How do you hold on to a surface that is part helix and part open strand edge? The backbone of a strand needs hydrogen-bond partners, the nonpolar groups beside it need cover, and the charges around them must find either water or a counter-charge. That was the problem posed by a cyclic-phosphate processing Receiver domain-containing protein from Oscillospiraceae.

Here is the target sequence: MKLFLDDIRNEPSGYVLVRSFEDCIFELGTKDYDTVSLDYSLGERFTGLDVLKWMVRNNKFPKSLNIHSTHSYGRSEMAYYIHTHFPKGYLFTMGAAK

And here is the starting minibinder, 83 residues long: DEEDEEDEPYYTVRIDGSEDSDAADSKFRIKIVGNKGLKLEKVYDLSDENLSPEERHELRYKYFKEFMSLIDELEEELRREEQ

Predicted starting complex, target first:
Amino acid sequence: MKLFLDDIRNEPSGYVLVRSFEDCIFELGTKDYDTVSLDYSLGERFTGLDVLKWMVRNNKFPKSLNIHSTHSYGRSEMAYYIHTHFPKGYLFTMGAAK
Amino acid sequence: DEEDEEDEPYYTVRIDGSEDSDAADSKFRIKIVGNKGLKLEKVYDLSDENLSPEERHELRYKYFKEFMSLIDELEEELRREEQ
């Protein structure tokens, strides 16, 4: 299954859309998503970075993680969090969700 | 052609830490491979023995942010060249 988190944009074909942090972590906690694509800004106090923190706390890492945000600061912070807290050598992507 | 979503920039980022090495040996490598021929690899050296753990953390963050800024600049340049 593929999960797409974005508060404004619609999902690519084959993705389940969630538009908030809370809905995202509910889906991640109750279903097996092998592909996850995250925005940074969600129009609320939580961001895509908070989803990454949830993944670490719950020891749940998708096989394919993408950051589709074009927010320079946000994607840098997300990438750095992955670098410092995710398993060593973890691969992720940036750009349009595939 | 240029409107095809399959032609959007897409990057696979691999970040290798200084696995299993002492703090004095710490190096990390960032490798990005993109679908539009973008390839960028840099090795950052954090092995200066005079760095405290806090200083090493700050330097790692600084280097990482500099690398990400370079990606932003290259991405912008690629968009201009396609137009």

None of these binders was made or assayed; every structure and outcome was computed.

At the outset, the binder's first strand paired with the target's strand at Phe92 and Met94, while its helix lay along the target's helix from Ser72 to His83. Mutations were always in the binder, and each variant was compared with its parent, the best design up to that point.

## Variant 1

We began with phenylalanine 28 to tryptophan and phenylalanine 64 to tyrosine. Both old rings touched target His83, and Phe64 also lay against target Ala79 and Tyr80. The binder bearing this pair was predicted to fall far short of its parent. No reliable bound arrangement emerged. Extra bulk or a buried hydroxyl may have been responsible.

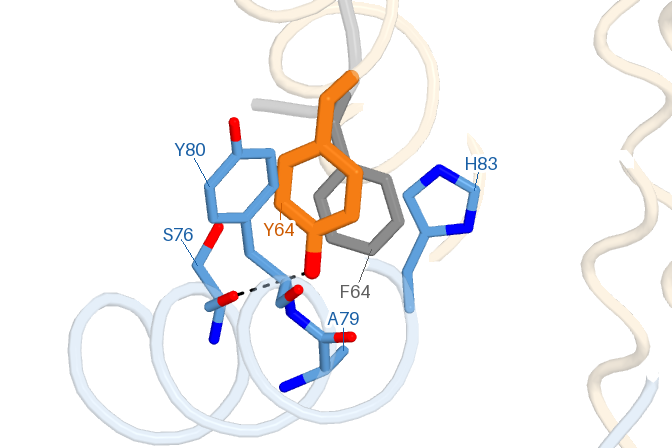
Phenylalanine 64 to tyrosine beside target Ala79, Tyr80 and His83, with the old side chain gray, the new one orange and target residues blue. Here and below, any dashes link polar atoms that lie close in one sampled model; the discussion ignores those that don't recur across predictions.

## Variant 2

Next came valine 13 to phenylalanine and alanine 23 to asparagine. Val13 made a backbone hydrogen bond to target Phe92 and touched both that residue and Met94; Ala23 had no lasting contact. Following these mutations, the complex was predicted to be more stable, and this became the parent.

Phe13 kept the same partners, while Asn23 stayed off the target. Binder Tyr10 gained a hydrogen bond to target Thr93 and contact with Gly95, though binder Glu8 left target Ala96. The ring plausibly covered the nonpolar patch better, but it was never tested alone.

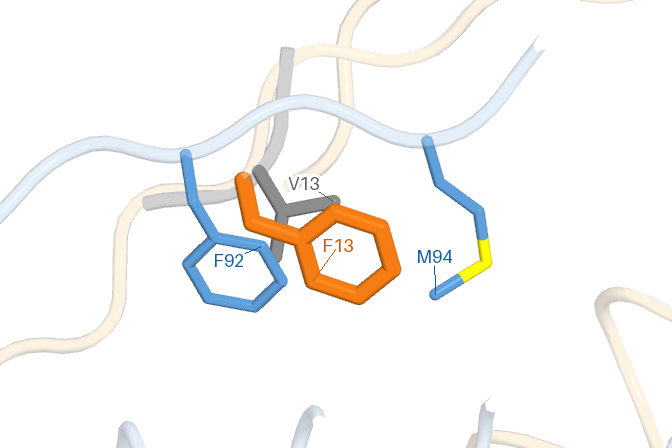
Valine 13 to phenylalanine beside target Phe92 and Met94.

## Variant 3

This variant combined arginine 14 to alanine with glutamate 75 to phenylalanine. Arg14 rested on target Leu91, and binder Glu75 formed a salt bridge with target Arg75. With both introduced, the predicted verdict was severe impairment. Ala14 scarcely reached Leu91, Phe75 lay against target Arg75 and Met94, and binder Tyr10 lost target Thr93 and Gly95. The new packing apparently could not repay these losses and the missing charge pair.

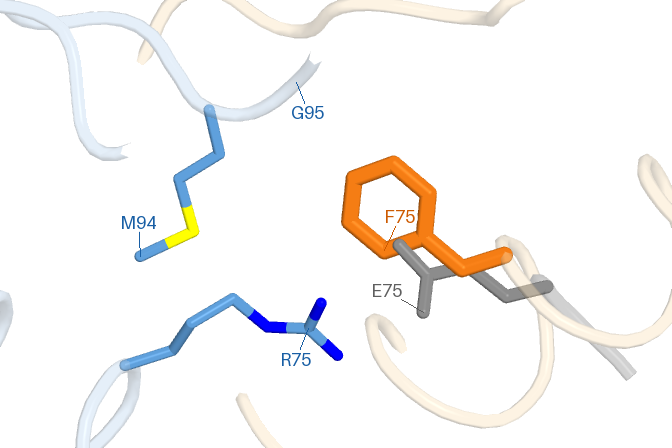
Glutamate 75 to phenylalanine near target Arg75, Met94 and Gly95.

## Variant 4

Now consider tyrosine 10 to threonine. The tyrosine hydrogen-bonded to target Thr93 and also touched Gly95 and Lys98. In the calculation, this mutation appeared to compromise binding. Thr10 only grazed target Met94, Gly95 and Ala96, and was probably too short to replace the ring.

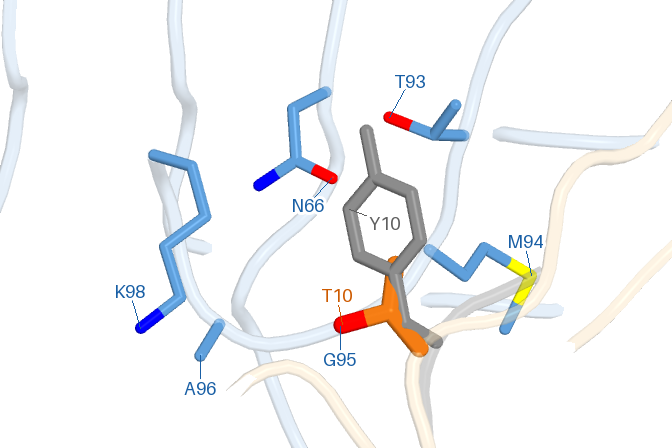
Tyrosine 10 to threonine near target Thr93, Gly95 and Lys98.

## Variant 5

On the helix we had lysine 65 to methionine. The lysine hydrogen-bonded to target Ser76 and formed a salt bridge with Glu77. Placed in the parent, methionine shifted predicted binding favorably, and it was carried forward.

Met65 nestled against target Ser76, Glu77 and Tyr80. Why would giving up a salt bridge help? An exposed charge pair competes with water and often earns little, so a flexible nonpolar chain reaching the tyrosine ring may have been worth more.

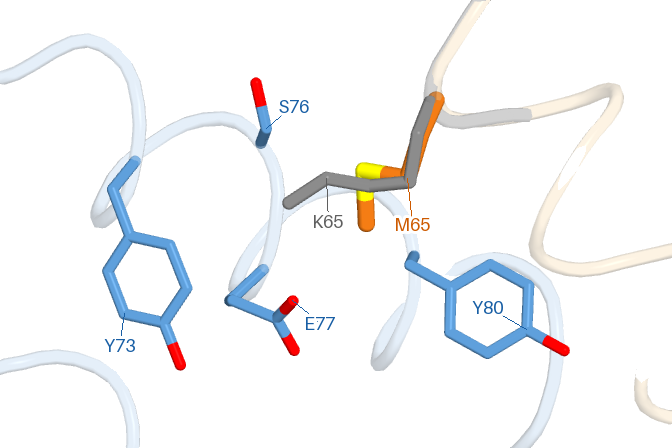
Lysine 65 to methionine beside target Ser76, Glu77 and Tyr80.

## Variant 6

Here the mutations were arginine 14 to lysine and isoleucine 15 to valine. Arg14 touched target Leu91, while Ile15 sat against target His83 and Phe92. The pair weakened predicted binding. Both new residues kept those partners, so the contacts offered no clear explanation, although valine has one less carbon with which to fill the space.

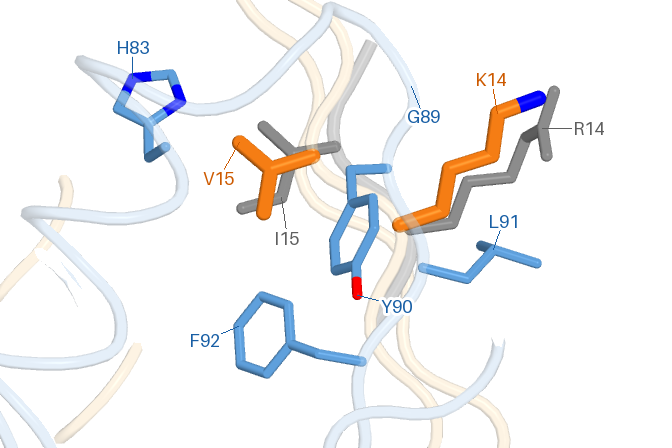
Isoleucine 15 to valine and arginine 14 to lysine near target His83, Leu91 and Phe92.

## Variant 7

Then came phenylalanine 13 to tyrosine and isoleucine 15 to tryptophan. Both old residues touched target Phe92, with Phe13 also reaching Met94 and Ile15 reaching His83. This binder was predicted to underperform its parent. Tyr13 kept only Met94 and Trp15 only His83, and the backbone bond to Phe92 disappeared. The larger side chains may have pried the strands apart.

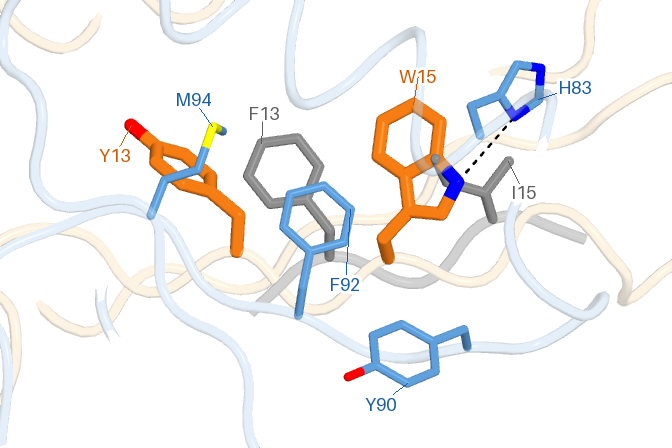
Phenylalanine 13 to tyrosine and isoleucine 15 to tryptophan near target His83, Phe92 and Met94.

## Variant 8

Phenylalanine 28 to glutamine replaced a ring that leaned on target His83. Afterward, the modelled complex was less stable. Gln28 touched the histidine and hydrogen-bonded to it, and binder His57 picked up target Tyr80, but binder Arg60 lost its own bond to His83. The binder seemed to have swapped one hydrogen bond for another at the price of a ring.

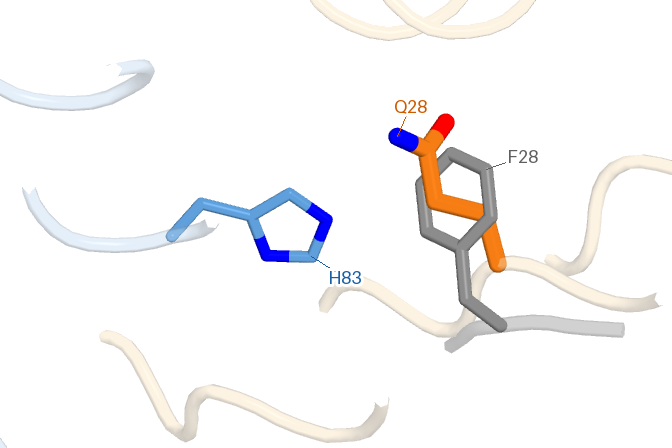
Phenylalanine 28 to glutamine beside target His83.

## Variant 9

Isoleucine 15 to alanine came with methionine 68 to lysine. Ile15 touched target His83 and Phe92, and Met68 spanned target Ser76, Ala79 and Met94. The computed verdict was a large impairment, with no dependable placement on the target. A cavity at one position or a charge among nonpolar neighbors at the other could have explained it.

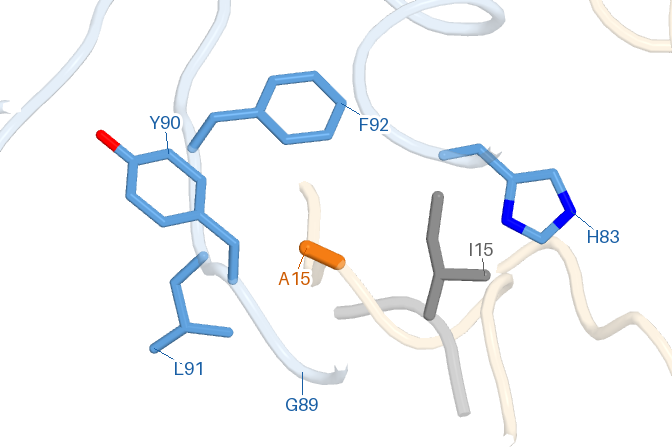
Isoleucine 15 to alanine near target His83 and Phe92, with the variant laid onto the parent's pose.

## Variant 10

Next were tyrosine 11 to phenylalanine and phenylalanine 64 to leucine. Tyr11 lay on target Met94 and bonded to its backbone; Phe64 covered target Ala79, Tyr80 and His83. In the prediction, these mutations appeared to compromise binding badly, and no convincing complex formed. Both preserved nonpolar character, so perhaps the shape of Phe64 or the hydroxyl of Tyr11 mattered.

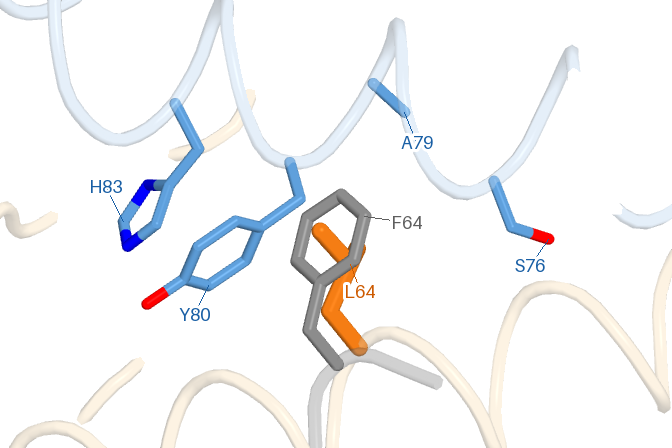
Phenylalanine 64 to leucine beside target Ala79, Tyr80 and His83.

## Variant 11

The same positions, facing target Met94 and the target helix respectively, then took tyrosine 11 to proline and phenylalanine 64 to aspartate. Placed in the parent, these shifted predicted binding very unfavorably, again leaving the bound arrangement uncertain. Proline lacks the backbone NH used in strand pairing, and aspartate is costly to bury; either might have sufficed.

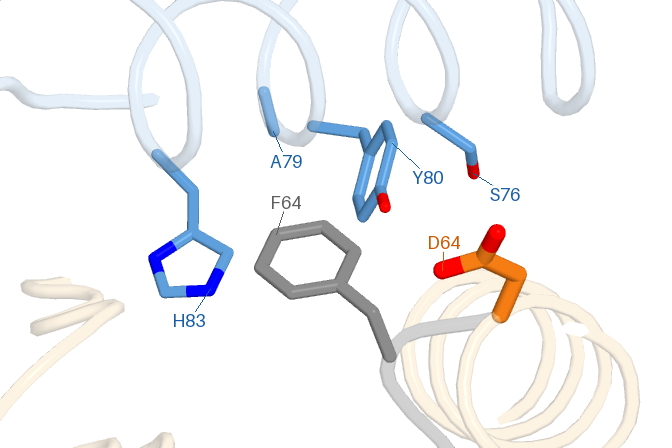
Phenylalanine 64 to aspartate near target Ala79, Tyr80 and His83, with the variant laid onto the parent's pose.

## Variant 12

Now take proline 9 to leucine and histidine 57 to leucine. Pro9, in the loop before the first strand, only brushed target Met94, Gly95 and Ala96, and His57 brushed target Tyr80. The pair improved predicted binding, giving us a new parent.

Leu9 formed a backbone hydrogen bond with target Ala96, while Leu57 remained marginal and binder Met68 lost target Ala79. Removing proline frees a backbone NH and probably let the strand pairing extend, though the two mutations were not separated.

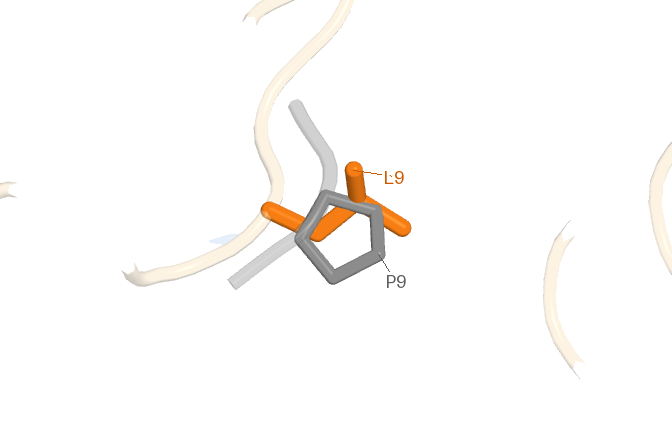
Proline 9 to leucine, with no target residue close enough to be drawn.

## Variant 13

Arginine 14 to glutamine and isoleucine 15 to glutamate altered the residues touching target Leu91, His83 and Phe92. The resulting binder was predicted to underperform its parent by a wide margin. Both new residues merely skimmed His83, and the binder shifted: its Tyr11 paired with target Phe92 instead of Met94, and its Leu9 lost the bond to target Ala96. A charge in Ile15's nonpolar seat may have driven the slip.

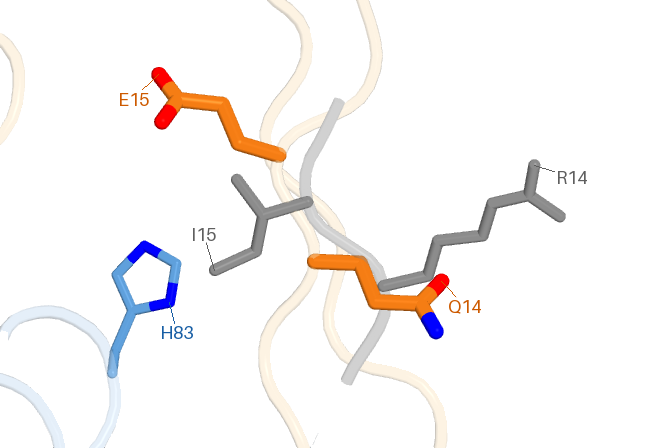
Isoleucine 15 to glutamate and arginine 14 to glutamine near target His83, with the old binder laid onto the new pose.

## Variant 14

Tyrosine 10 to threonine returned, with leucine 74 to isoleucine. In this parent Tyr10 rested on target Lys98, and Leu74 had no persistent contact. Following the change, the complex was predicted to be less stable. Thr10 hardly reached the target, Ile74 stayed clear, and binder Leu9 lost its bond to target Ala96. As before, the ring seemed to steady this end of the strand.

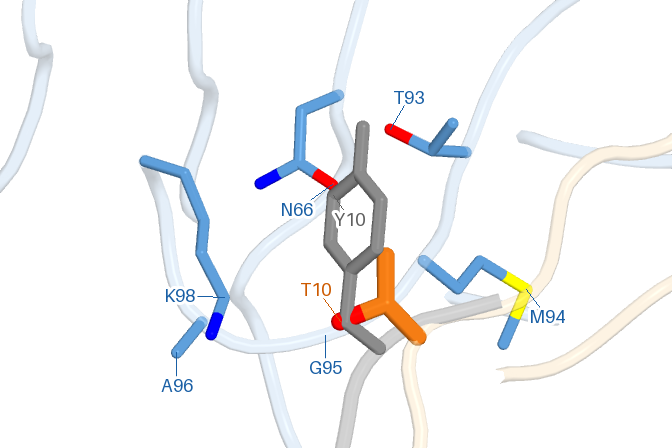
Tyrosine 10 to threonine near target Met94, Ala96 and Lys98.

## Variant 15

Isoleucine 15 to valine was then introduced alone, at the contact with target His83 and Phe92. The predicted verdict was severe impairment. Val15 kept His83, left Phe92 for target Ile82 and Tyr90, and made backbone bonds to target Gly89 and Tyr90. Those additions did not mean a better fit; the shorter side chain may have drawn the strand out of position.

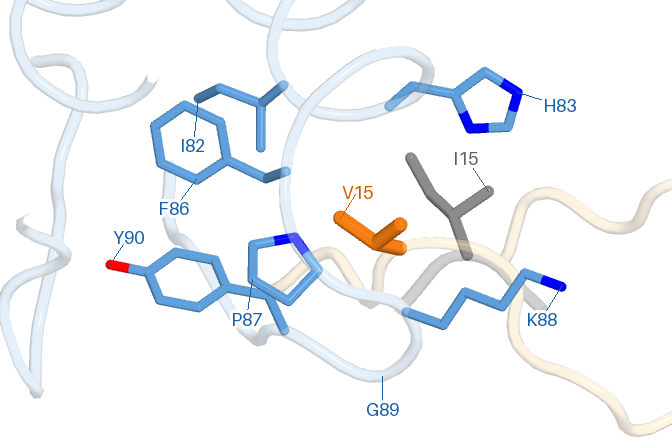
Isoleucine 15 to valine near target Ile82, His83, Gly89 and Tyr90.

## Variant 16

Arginine 14 to lysine was paired with glycine 17 to lysine. Arg14 touched target Leu91, and Gly17 had no regular partner. In the model, the pair appeared to compromise binding. Lys14 retained Leu91, while Lys17 just grazed target His83, Thr84 and Lys88. The contacts left the cause unclear, though charge repulsion from Lys88 was possible.

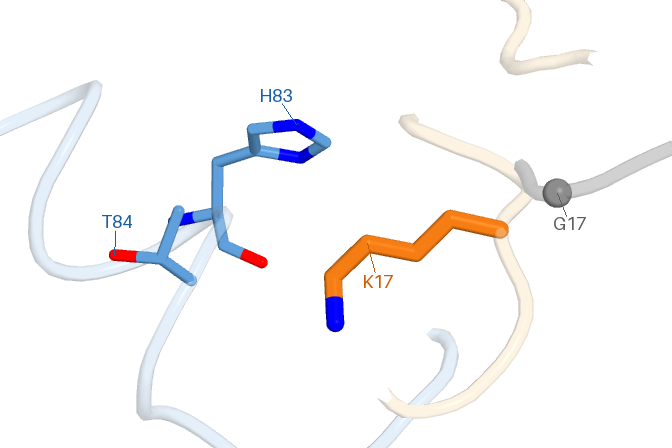
Glycine 17 to lysine near target His83 and Thr84.

## Variant 17

Arginine 14 to lysine and isoleucine 15 to valine were revisited, where the old residues still met target Leu91, His83 and Phe92. Placed in this parent, they shifted predicted binding sharply for the worse.

Lys14 added target Gly89. Val15 added target Ile82, Phe86 and Tyr90, and again bonded to the backbone of Gly89 and Tyr90. Meanwhile, binder Arg60 lost target His83 and binder Leu9 lost its bond to target Ala96. Since valine alone had been very costly, it was the likelier cause.

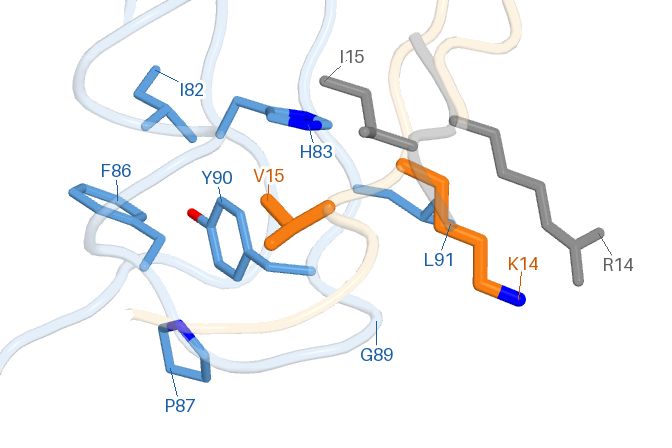
Isoleucine 15 to valine and arginine 14 to lysine near target Ile82, His83, Gly89, Tyr90 and Leu91.

## Variant 18

Here we had leucine 9 to isoleucine and threonine 12 to tyrosine. Leu9 bonded to the backbone of target Ala96, and Thr12 touched target Thr93. Together the mutations greatly weakened predicted binding. Tyr12 kept Thr93, but Ile9 lost the backbone bond. Branching next to the backbone may have constrained the loop, though the tyrosine could also have contributed.

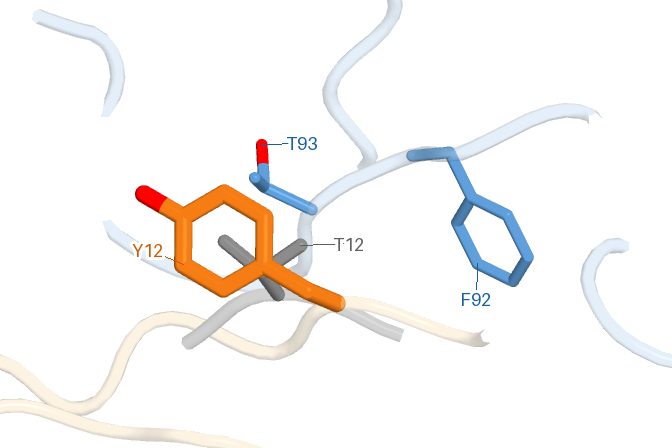
Threonine 12 to tyrosine beside target Phe92 and Thr93.

## Variant 19

Aspartate 22 to glutamate accompanied arginine 60 to alanine. Asp22 made no consistent contact, whereas Arg60 lay against target Tyr80 and His83 and hydrogen-bonded to the latter. This binder was predicted to do far worse than its parent, with no trustworthy bound position. Losing arginine's reach and hydrogen bond was the more plausible explanation.

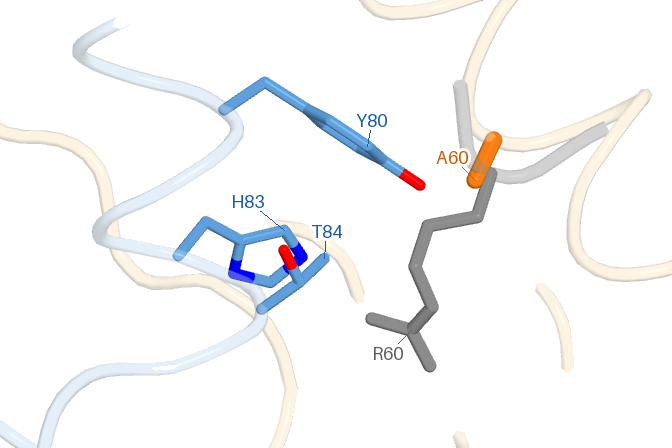
Arginine 60 to alanine near target Tyr80, His83 and Thr84, with the variant laid onto the parent's pose.

## What the target wanted

The best design overall was variant 12: DEEDEEDELYYTFRIDGSEDSDNADSKFRIKIVGNKGLKLEKVYDLSDENLSPEERLELRYKYFMEFMSLIDELEEELRREEQ

It carried valine 13 to phenylalanine, alanine 23 to asparagine, lysine 65 to methionine, proline 9 to leucine and histidine 57 to leucine. Its interface was confidently modelled, and its predicted binding was far better than at the start.

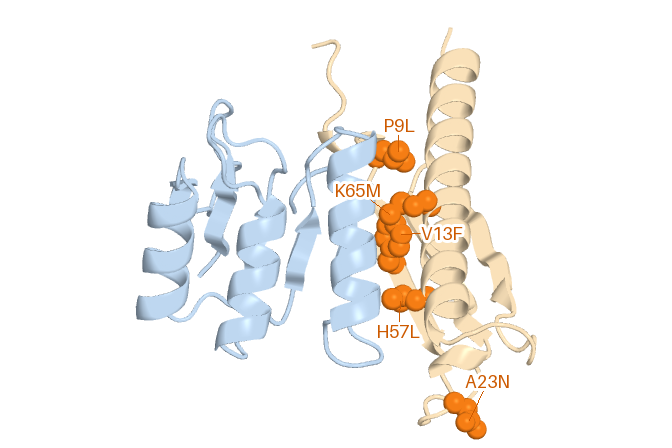
The final complex, with the target pale blue, the binder pale orange and the side chains that differ from the start as orange spheres.

So what did the predictions favor? Along the target's strand edge, they favored backbone pairing from binder Leu9, Tyr11 and Phe13 to target Ala96, Met94 and Phe92. That pairing came with aromatic side chains at binder positions 10, 11 and 13, arginine at 14, and specifically isoleucine at 15.

On the target's helix, they favored binder Phe28, Arg60 and Phe64 around target His83, with methionines at binder positions 65 and 68 providing nonpolar cover. The best design also kept binder Tyr61 bonded to target Glu77, and binder Asp72 and Glu75 paired with target Arg75. Several of these preferences rested only on paired mutations or on contacts never varied.

The predictions argued against proline in the pairing segment, shortening Tyr10 or Ile15, crowding target Phe92, and putting charge into the nonpolar center. Added contacts were a poor bargain when they came with a loss of the existing strand pairing or the hold on target His83.